# Designing a minibinder against a TerD domain-containing protein

A tyrosine at the very end of the target sequence marks one edge of this site on a TerD domain-containing protein, where acidic residues surround a hydrophobic patch. The binder is a helical miniprotein of 71 residues. All structures and binding effects here are computed predictions, not measurements.

Target: MINLQKGQRIEIGLSKVGVGLGWDPNESTGFDFDLDASAFMLGSNKKLPQDEFFVFYNNQKSPDGAVESSGDDLTGGNSDGGDDETLTVDLTKVDPRIEEIIFTVTIHEAIARKQNFGQVHNSYIRIYNAVTNEDIARYDLDEDFSIETAVEFGRLYKRGSEWKFEAMGIGYKGGLQYFVDKYAY

Starting binder: SRLRRYYRLFRLIYRNVAEARENGEEERAARQLETLNYFLRQIFGEGAAFSFDELRRLADDRDAFRRAYRQ

The two are predicted to dock like this:
């Protein structure tokens, strides 16, 4: 298992990749953190080729079948006790127009609940083999944020015939609308 | 245009909620509706709240959606 630093890139070498996101419960007396994980599958122009390549709770599977969000529908089930949100990618199914898959997280109702990523502790990304559950890499996000409410935590991207992962950890003050404006055609 | 993008994405999300309801998946539909309303507050403002019937009308009538967006 490789411990990634922000900006570090690794070869994936797998056909079926899991991307897990975890964080600590909110220790305050307010609302617990409710983070929404999403994926933006982008073409060479850094835009969605069509809206359905935006994968999130309300659109849990990409048109090519490659990216799937597990969502909170599995709460109380076989949660591994570590990851709070997961996305899976079957790289063999990825539409050939797609050059990059960017993974984002936003805080549900952040403004109303007065929450931001500076309050989120022990957050991490886990990259794993989706068939065996073997850990490949981990990126700890613990101290990258203060007032941010949206994060691009990592991406899968093509380099020649290979896929690589980059740990991003880039925070923004916006919400899901910010990423829609950035990536939707 | 931003309005065109938001209308397309709104309709995609709305169709997924409507599909869940038609399939009898009421708990999934309720959670998807809550998330749809969260998205709508990002584009219409924090005071936005729409019933399912209002959302259906917006999905069926682009001019109604445009008028709501400009409020």
């Amino acid at each position: 298992m490789i411990n990634l630093q922000k900006g570090q890139r690794i070869e994936i070498g797998l056909s079926k990749v899991g991307v897990g996101l975890g964080w600590d419960p909110n220790e305050s007396t307010g609302f617990d953190f409710d983070l929404d994980a999403s994926a933006f599958m982008l073409g060479s122009n850094k835009k969605l080729p069509q809206d359905e390549f935006f994968v999130f709770y309300n659109n849990q599977k990409s048109p090519d079948g490659a990216v799937e969000s597990s969502g909170d529908d599995l709460t109380g089930g076989n949660s591994d006790g570590g990851d709070d949100e997961t996305l899976t990618v079957d790289l063999t199914k990825v539409d050939p127009r797609i050059e990059e898959i960017i993974f984002t997280v936003t805080i549900h109702e952040a403004i109303a609940r007065k929450q931001n990523f500076g309050q989120v502790h022990n957050s991490y990304i886990r990259i794993y083999n989706a068939v065996t559950n073997e850990d490949i890499a981990r990126y700890d996000l613990d101290e990258d944020f203060s007032i941010e409410t949206a994060v691009e935590f990592g991406r899968l991207y093509k380099r020649g015939s290979e896929w690589k992962f980059e740990a991003m950890g880039i925070g923004y003050k916006g919400g899901l609308q910010y990423f829609v404006d950035k990536y939707a055609y | 245009s931003r309005l065109r993008r938001y209308y397309r994405l709104f309709r995609l999300i709305y169709r997924n909620v409507a599909e869940a309801r038609e399939n009898g998946e009421e708990e999934r539909a309720a959670r998807q509706l809550e998330t749809l309303n969260y998205f709508l507050r990002q584009i219409f403002g924090e005071g936005a709240a729409f019933s399912f019937d209002e959302l259906r009308r917006l999905a069926d009538d682009r001019d109604a959606f445009r008028r709501a967006y400009r409020q």

Each candidate makes replacements in the current lead, initially the starting binder.

## The first two helices and the target's loops

The first candidate has leucine in place of Arg8, asparagine in place of Leu12, glutamine in place of Arg28 and alanine in place of Arg31. Binder Arg8 forms a salt bridge with target Asp51, Leu12 rests against target Asp51 and Glu52, and the other two arginines lie by target Tyr57. It comes out behind in the prediction, with no reliable pose, possibly because the salt bridge and nonpolar packing go together.

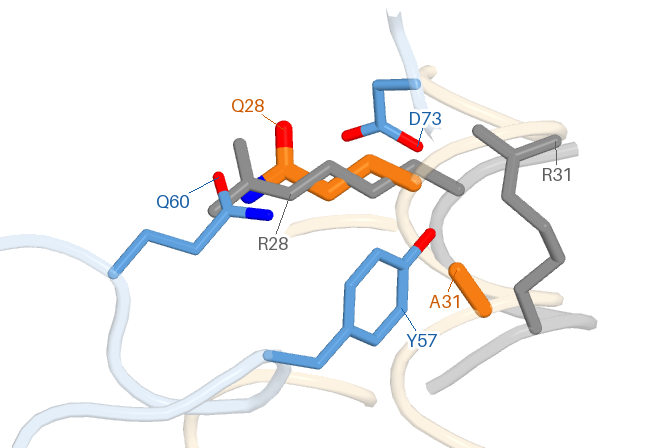
Alanine in place of Arg31 and glutamine in place of Arg28, overlaid on the lead's pose near target Tyr57, with old side chains gray, new ones orange and target residues blue. Throughout, dashed lines are the polar contacts of just the one model drawn; the description keeps to bonds found in a majority of the models.

Next come tyrosine in place of Leu9, which touches target Phe54 and Val180, and tryptophan in place of Arg31, beside target Tyr57. The prediction puts the pair behind. Its placement is uncertain, and either ring may be too bulky.

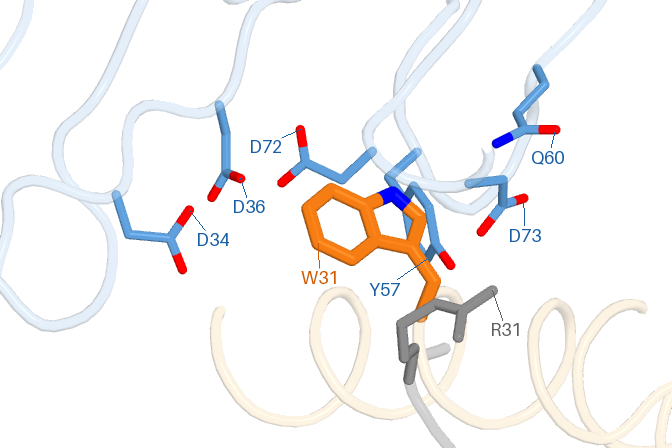
Tryptophan in place of Arg31, overlaid near target Asp34, Asp36 and Tyr57.

Phenylalanine in place of Leu36, which grazes target Asn58, comes out about level and is not kept. Binder Thr35 gains contact with target Tyr57, but the ring itself only grazes the same asparagine, so it probably adds little.

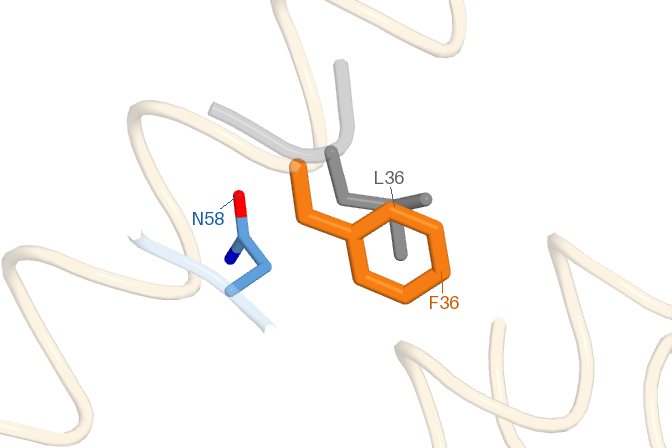
Phenylalanine in place of Leu36, near target Asn58.

## The target's C-terminal helix

Lysine in place of Arg5 is paired with glutamate in place of Gln42. The arginine forms a salt bridge with target Asp181, and the glutamine lies against target Gln177. This candidate comes out far ahead in the prediction and becomes the current lead. The lysine hydrogen-bonds to the backbone of target Asp181 and Ala184, and the glutamate to that of target Leu176 and Gln177. A carboxylate suits the free amide groups at the start of a helix, which may explain the gain, although neither replacement is tested alone.

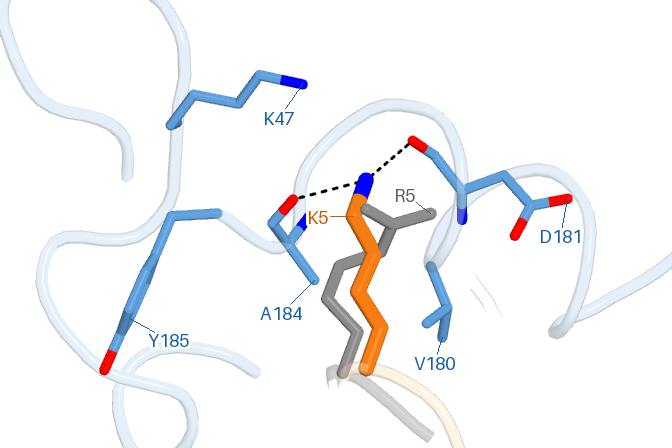
Lysine in place of Arg5, near target Lys47, Asp181 and Ala184.

## The face around target Asp51 and Tyr57

Aspartate in place of Leu12, which covers target Asp51 and Glu52, falls far behind. No dependable pose emerges, probably because a negative charge now faces two acidic side chains.

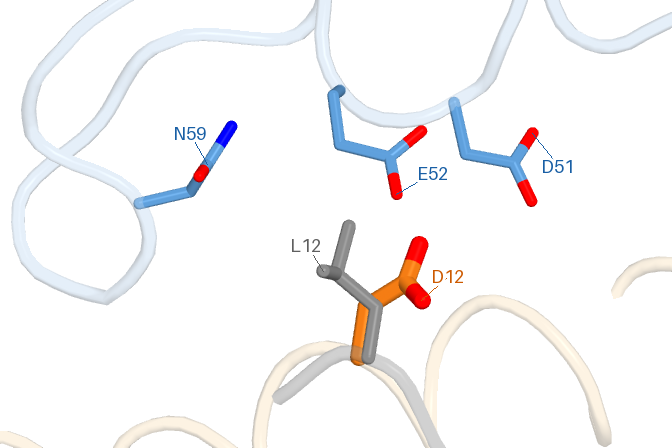
Aspartate in place of Leu12, overlaid near target Asp51 and Glu52.

With phenylalanine in place of Arg31, which leans on target Tyr57, the design comes out far behind. The ring keeps that contact and binder Thr35 joins it, but binder Gln32 loses its hold on the tyrosine and binder Glu46 leaves target Ile111. A flexible, positive side chain may better suit this acidic neighborhood.

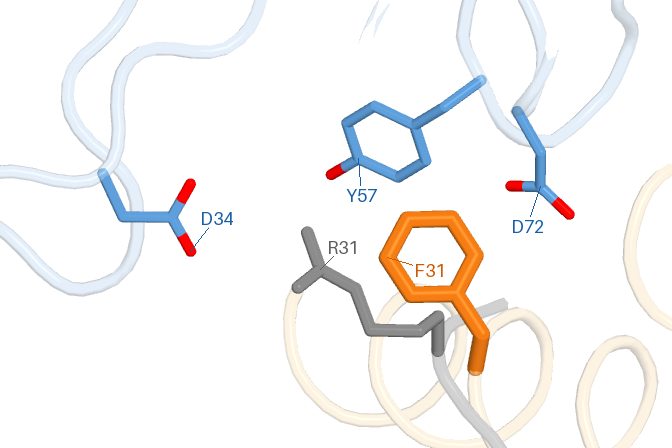
Phenylalanine in place of Arg31, near target Asp34, Tyr57 and Asp72.

Another candidate carries phenylalanine in place of Val17, methionine in place of Arg31, histidine in place of Thr35 and valine in place of Phe39. On the target, the arginine meets Tyr57 and the threonine Asn58, while the old valine and phenylalanine skim Asn58 and Val180, respectively. It lands far behind, and without a trustworthy pose the cause cannot be assigned.

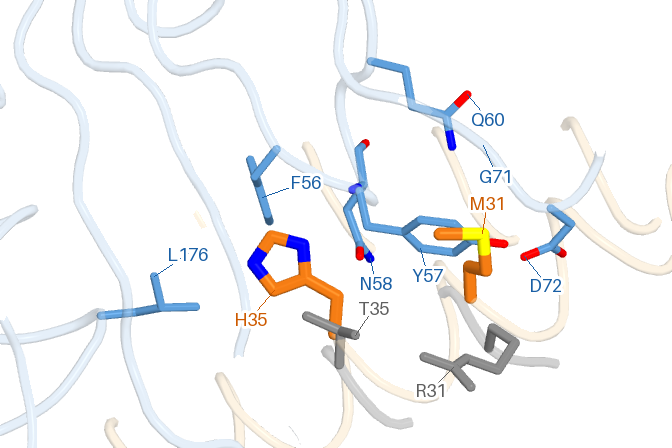
Methionine in place of Arg31 and histidine in place of Thr35, overlaid near target Tyr57 and Asn58.

Threonine in place of Ile13 accompanies arginine in place of Glu27. The isoleucine sits against target Phe56 and Asn58, whereas the glutamate has no lasting contact. The prediction leaves this pair far behind, with an unsettled pose. A smaller, polar residue plausibly covers the target's phenylalanine less well.

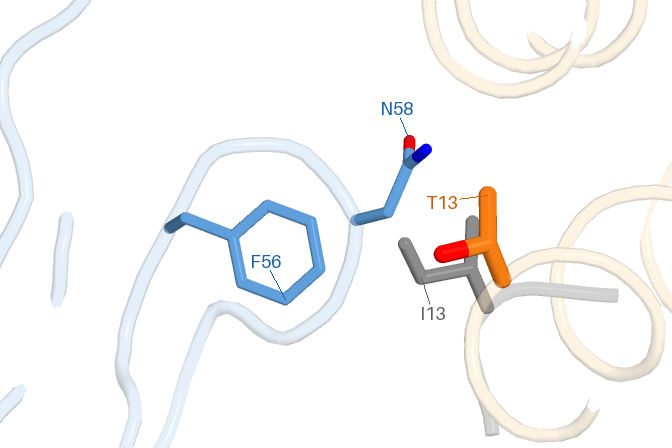
Threonine in place of Ile13, near target Phe56 and Asn58.

## The rims near target Asp181 and His108

Tryptophan in place of Lys5, which bonds to the backbone of target Asp181 and Ala184, comes with serine in place of Glu34, which brushes target His108. The candidate comes out far behind. It has no clear docking position, perhaps because a rigid ring cannot reproduce the lysine's hydrogen bonds.

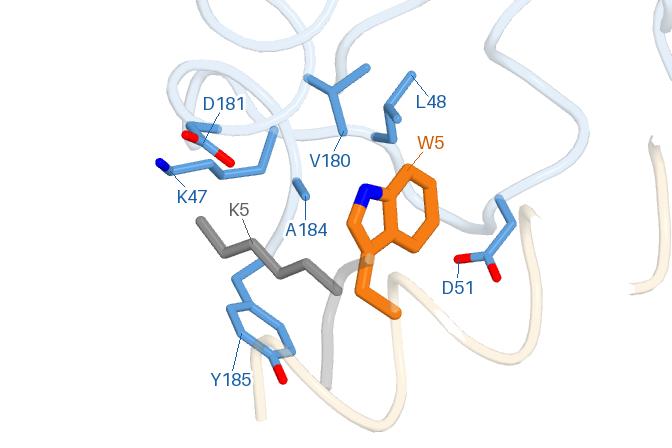
Tryptophan in place of Lys5, near target Asp181, Ala184 and Tyr185.

Leucine in place of Tyr6 is combined with methionine in place of Phe39. The tyrosine hydrogen-bonds to target Gln177 and Asp181, and the phenylalanine just reaches target Val180. Together they finish far behind, with no firm pose. Leucine's lack of a hydroxyl may contribute.

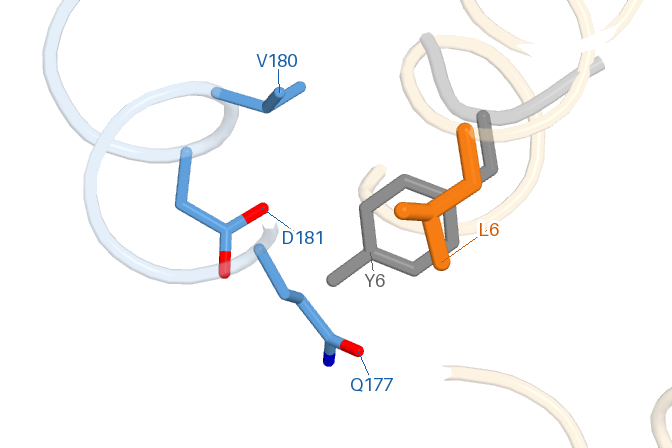
Leucine in place of Tyr6, near target Gln177, Val180 and Asp181.

Alanine in place of Glu27 and isoleucine in place of Glu34 change one residue without a regular partner and one that brushes target His108. The design comes out far behind and cannot be placed reliably. These sparse contacts do not explain why.

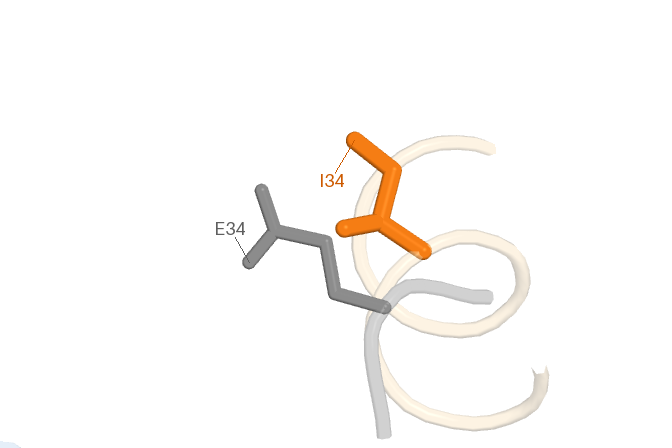
Isoleucine in place of Glu34, with no target residue close enough to draw.

The next candidate has arginine in place of Lys5, alanine in place of Arg8, tyrosine in place of Glu27 and glutamine in place of Arg31. Binder Lys5 and Arg8 hold the target's terminal backbone, Arg8 also pairs with target Asp51, and Arg31 meets target Tyr57; the glutamate is free. In the prediction it falls far behind. The pose is unresolved, with the lost salt bridge one possible cause.

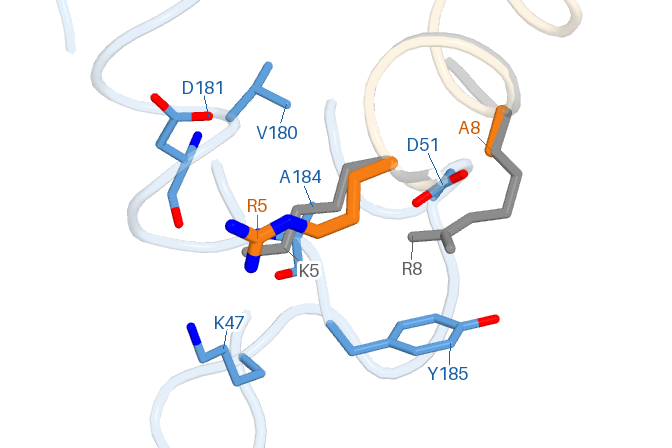
Arginine in place of Lys5 and alanine in place of Arg8, overlaid near target Asp51 and Tyr185.

Arginine in place of Lys5 also appears with phenylalanine in place of Tyr6, leucine in place of Gln32 and phenylalanine in place of Leu55. The first three original residues make hydrogen bonds, the glutamine's going to target Tyr57 and Asn58, while binder Leu55 in the third helix has no stable target contact. This set comes out far behind. No convincing pose forms, possibly because several polar contacts change at once.

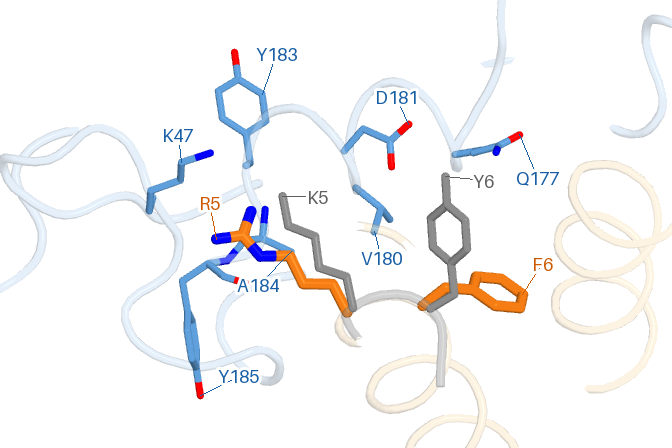
Arginine in place of Lys5 and phenylalanine in place of Tyr6, overlaid near target Gln177 and Asp181.

## The loop at target Asn58

Glycine in place of Gln32 removes the side chain lying against target Tyr57 and Asn58. It comes out ahead and becomes the current lead. Binder Asn16 gains a hydrogen bond to target Asn58, and binder Leu9 and Lys5 reach target Leu176 and Tyr185, respectively, though binder Arg4 and Thr35 each lose a contact. Glycine itself scarcely meets the loop, so the freed space may let the helices settle differently.

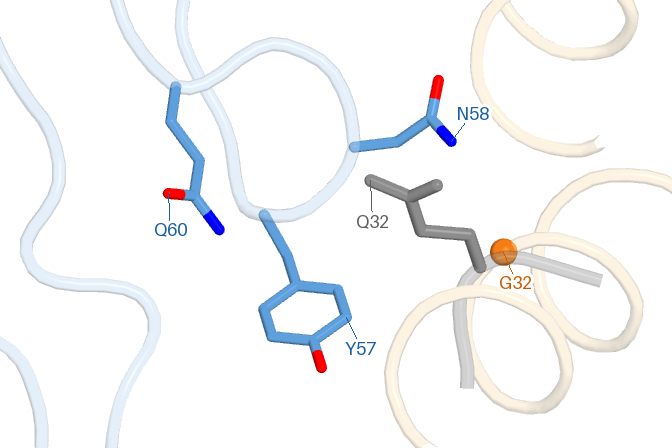
Glycine in place of Gln32, near target Tyr57, Asn58 and Gln60.

## From target Asp51 across to Glu109

One candidate combines arginine in place of Lys5, glycine in place of Arg8, serine in place of Thr35 and glutamine in place of Glu46. The first two positions hold the target's terminus and Asp51, the threonine skims target Phe56 and His108, and the glutamate lies near target Glu109. It comes out far behind, lacking a dependable pose. Glycine at position 8 removes a salt bridge and may also loosen the helix.

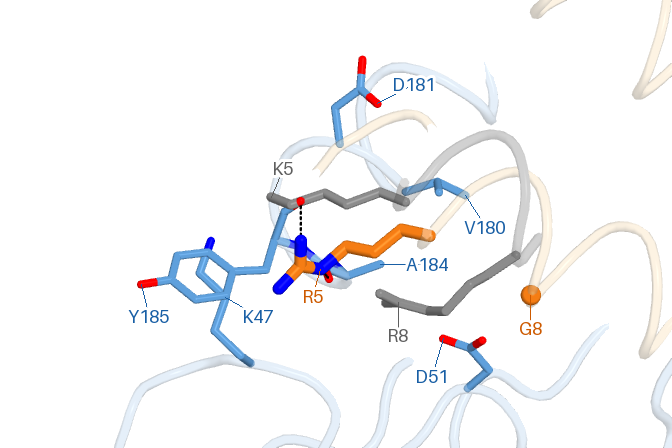
Arginine in place of Lys5 and glycine in place of Arg8, near target Asp51 and Tyr185.

Alanine in place of Leu12 and glutamate in place of Arg15 join valine in place of Glu34 and leucine in place of Tyr38. On the target, the old leucine covers Asp51 and Glu52, the arginine pairs with Glu52, the old glutamate sits near Asp34, and the tyrosine touches His108 and Glu109. The prediction puts it far behind, with uncertain placement. Reduced packing and a reversed charge beside target Glu52 are plausible causes.

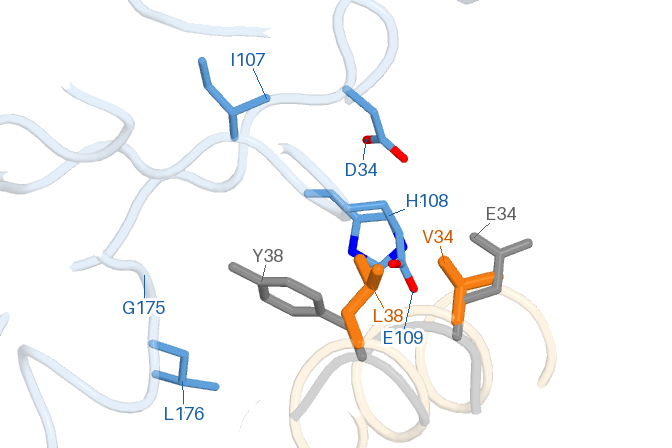
Leucine in place of Tyr38 and valine in place of Glu34, overlaid near target His108 and Glu109.

Proline in place of Lys5 comes with lysine in place of Arg15, serine in place of Glu27 and glutamine in place of Arg28. The old lysine holds the target's terminal backbone, binder Arg15 pairs with target Glu52, and the other two lie by target Tyr57. The result is far behind, with no settled pose. Proline cannot supply the lysine's hydrogen bonds and may distort the first helix.

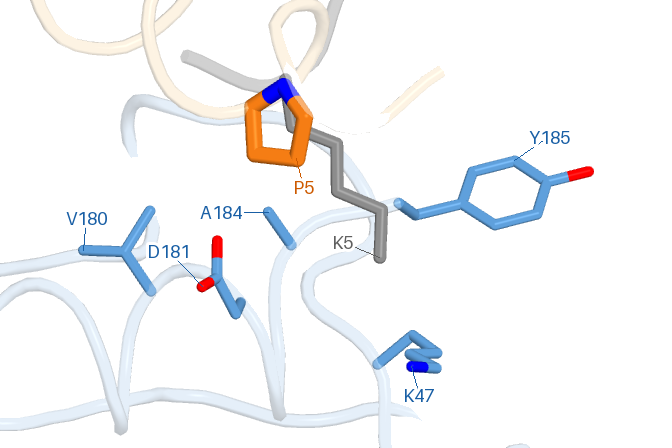
Proline in place of Lys5, near target Asp181 and Ala184.

Isoleucine in place of Leu9 and phenylalanine in place of Leu12 accompany aspartate in place of both Glu34 and Tyr38. On the target, the first leucine touches Phe54, Leu176 and Val180, the second covers Asp51 and Glu52, the glutamate neighbors Asp34, and the tyrosine meets His108 and Glu109. This candidate comes out ahead and becomes the current lead.

The isoleucine contacts target Asp51, Val180 and Ala184, while the phenylalanine adds target Phe56 and Asn59. Binder Asp34 hydrogen-bonds to target His108, and binder Asp38 to the backbone of target Glu109. Broader packing and new bonds may outweigh both repulsion from that glutamate and the lost salt bridge of binder Arg15, but no single replacement can be credited.

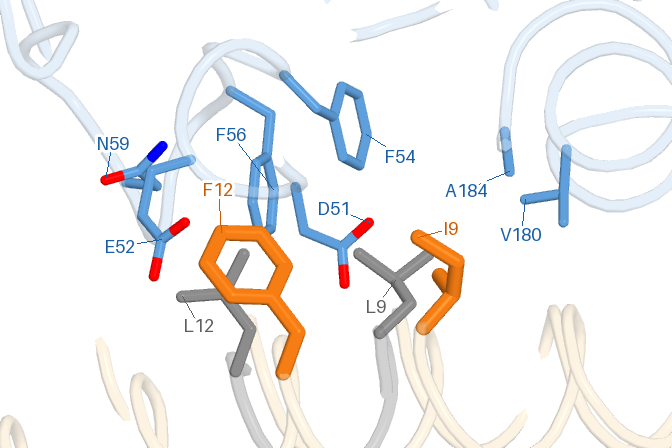
Phenylalanine in place of Leu12 and isoleucine in place of Leu9, near target Asp51, Phe56 and Val180.

## The whole interface

The best design carries Lys5, Ile9, Phe12, Gly32, Asp34, Asp38 and Glu42 as its replacements. It comes out far ahead of the start, with a confidently predicted interface.

Final binder: SRLRKYYRIFRFIYRNVAEARENGEEERAARGLDTLNDFLREIFGEGAAFSFDELRRLADDRDAFRRAYRQ

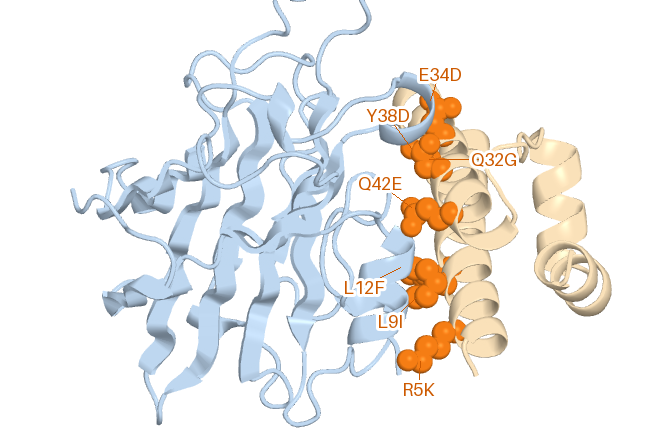
The final complex, with the target pale blue, the binder pale orange and changed side chains as orange spheres.

On the binder's first helix, the predictions favor hydrophobic residues at 9, 12 and 13, covering target Val180 and Phe56. Beside them, binder Lys5, Tyr6 and Arg8 supply polar bonds to the target's C-terminal stretch and Asp51. On the second helix, they favor arginine at 31, which ends up pairing with target Asp34 and Asp36, and glycine at 32 beside the target's Asn58 loop. Carboxylates at binder positions 34, 38 and 42 accept hydrogen bonds from target His108 and from the target's backbone.

The clearest things to avoid are aspartate at binder position 12 and phenylalanine at 31, each tested alone. Removing binder Tyr6, Arg8 or Ile13 also looks unfavorable for predicted binding, although that evidence comes only from combined replacements.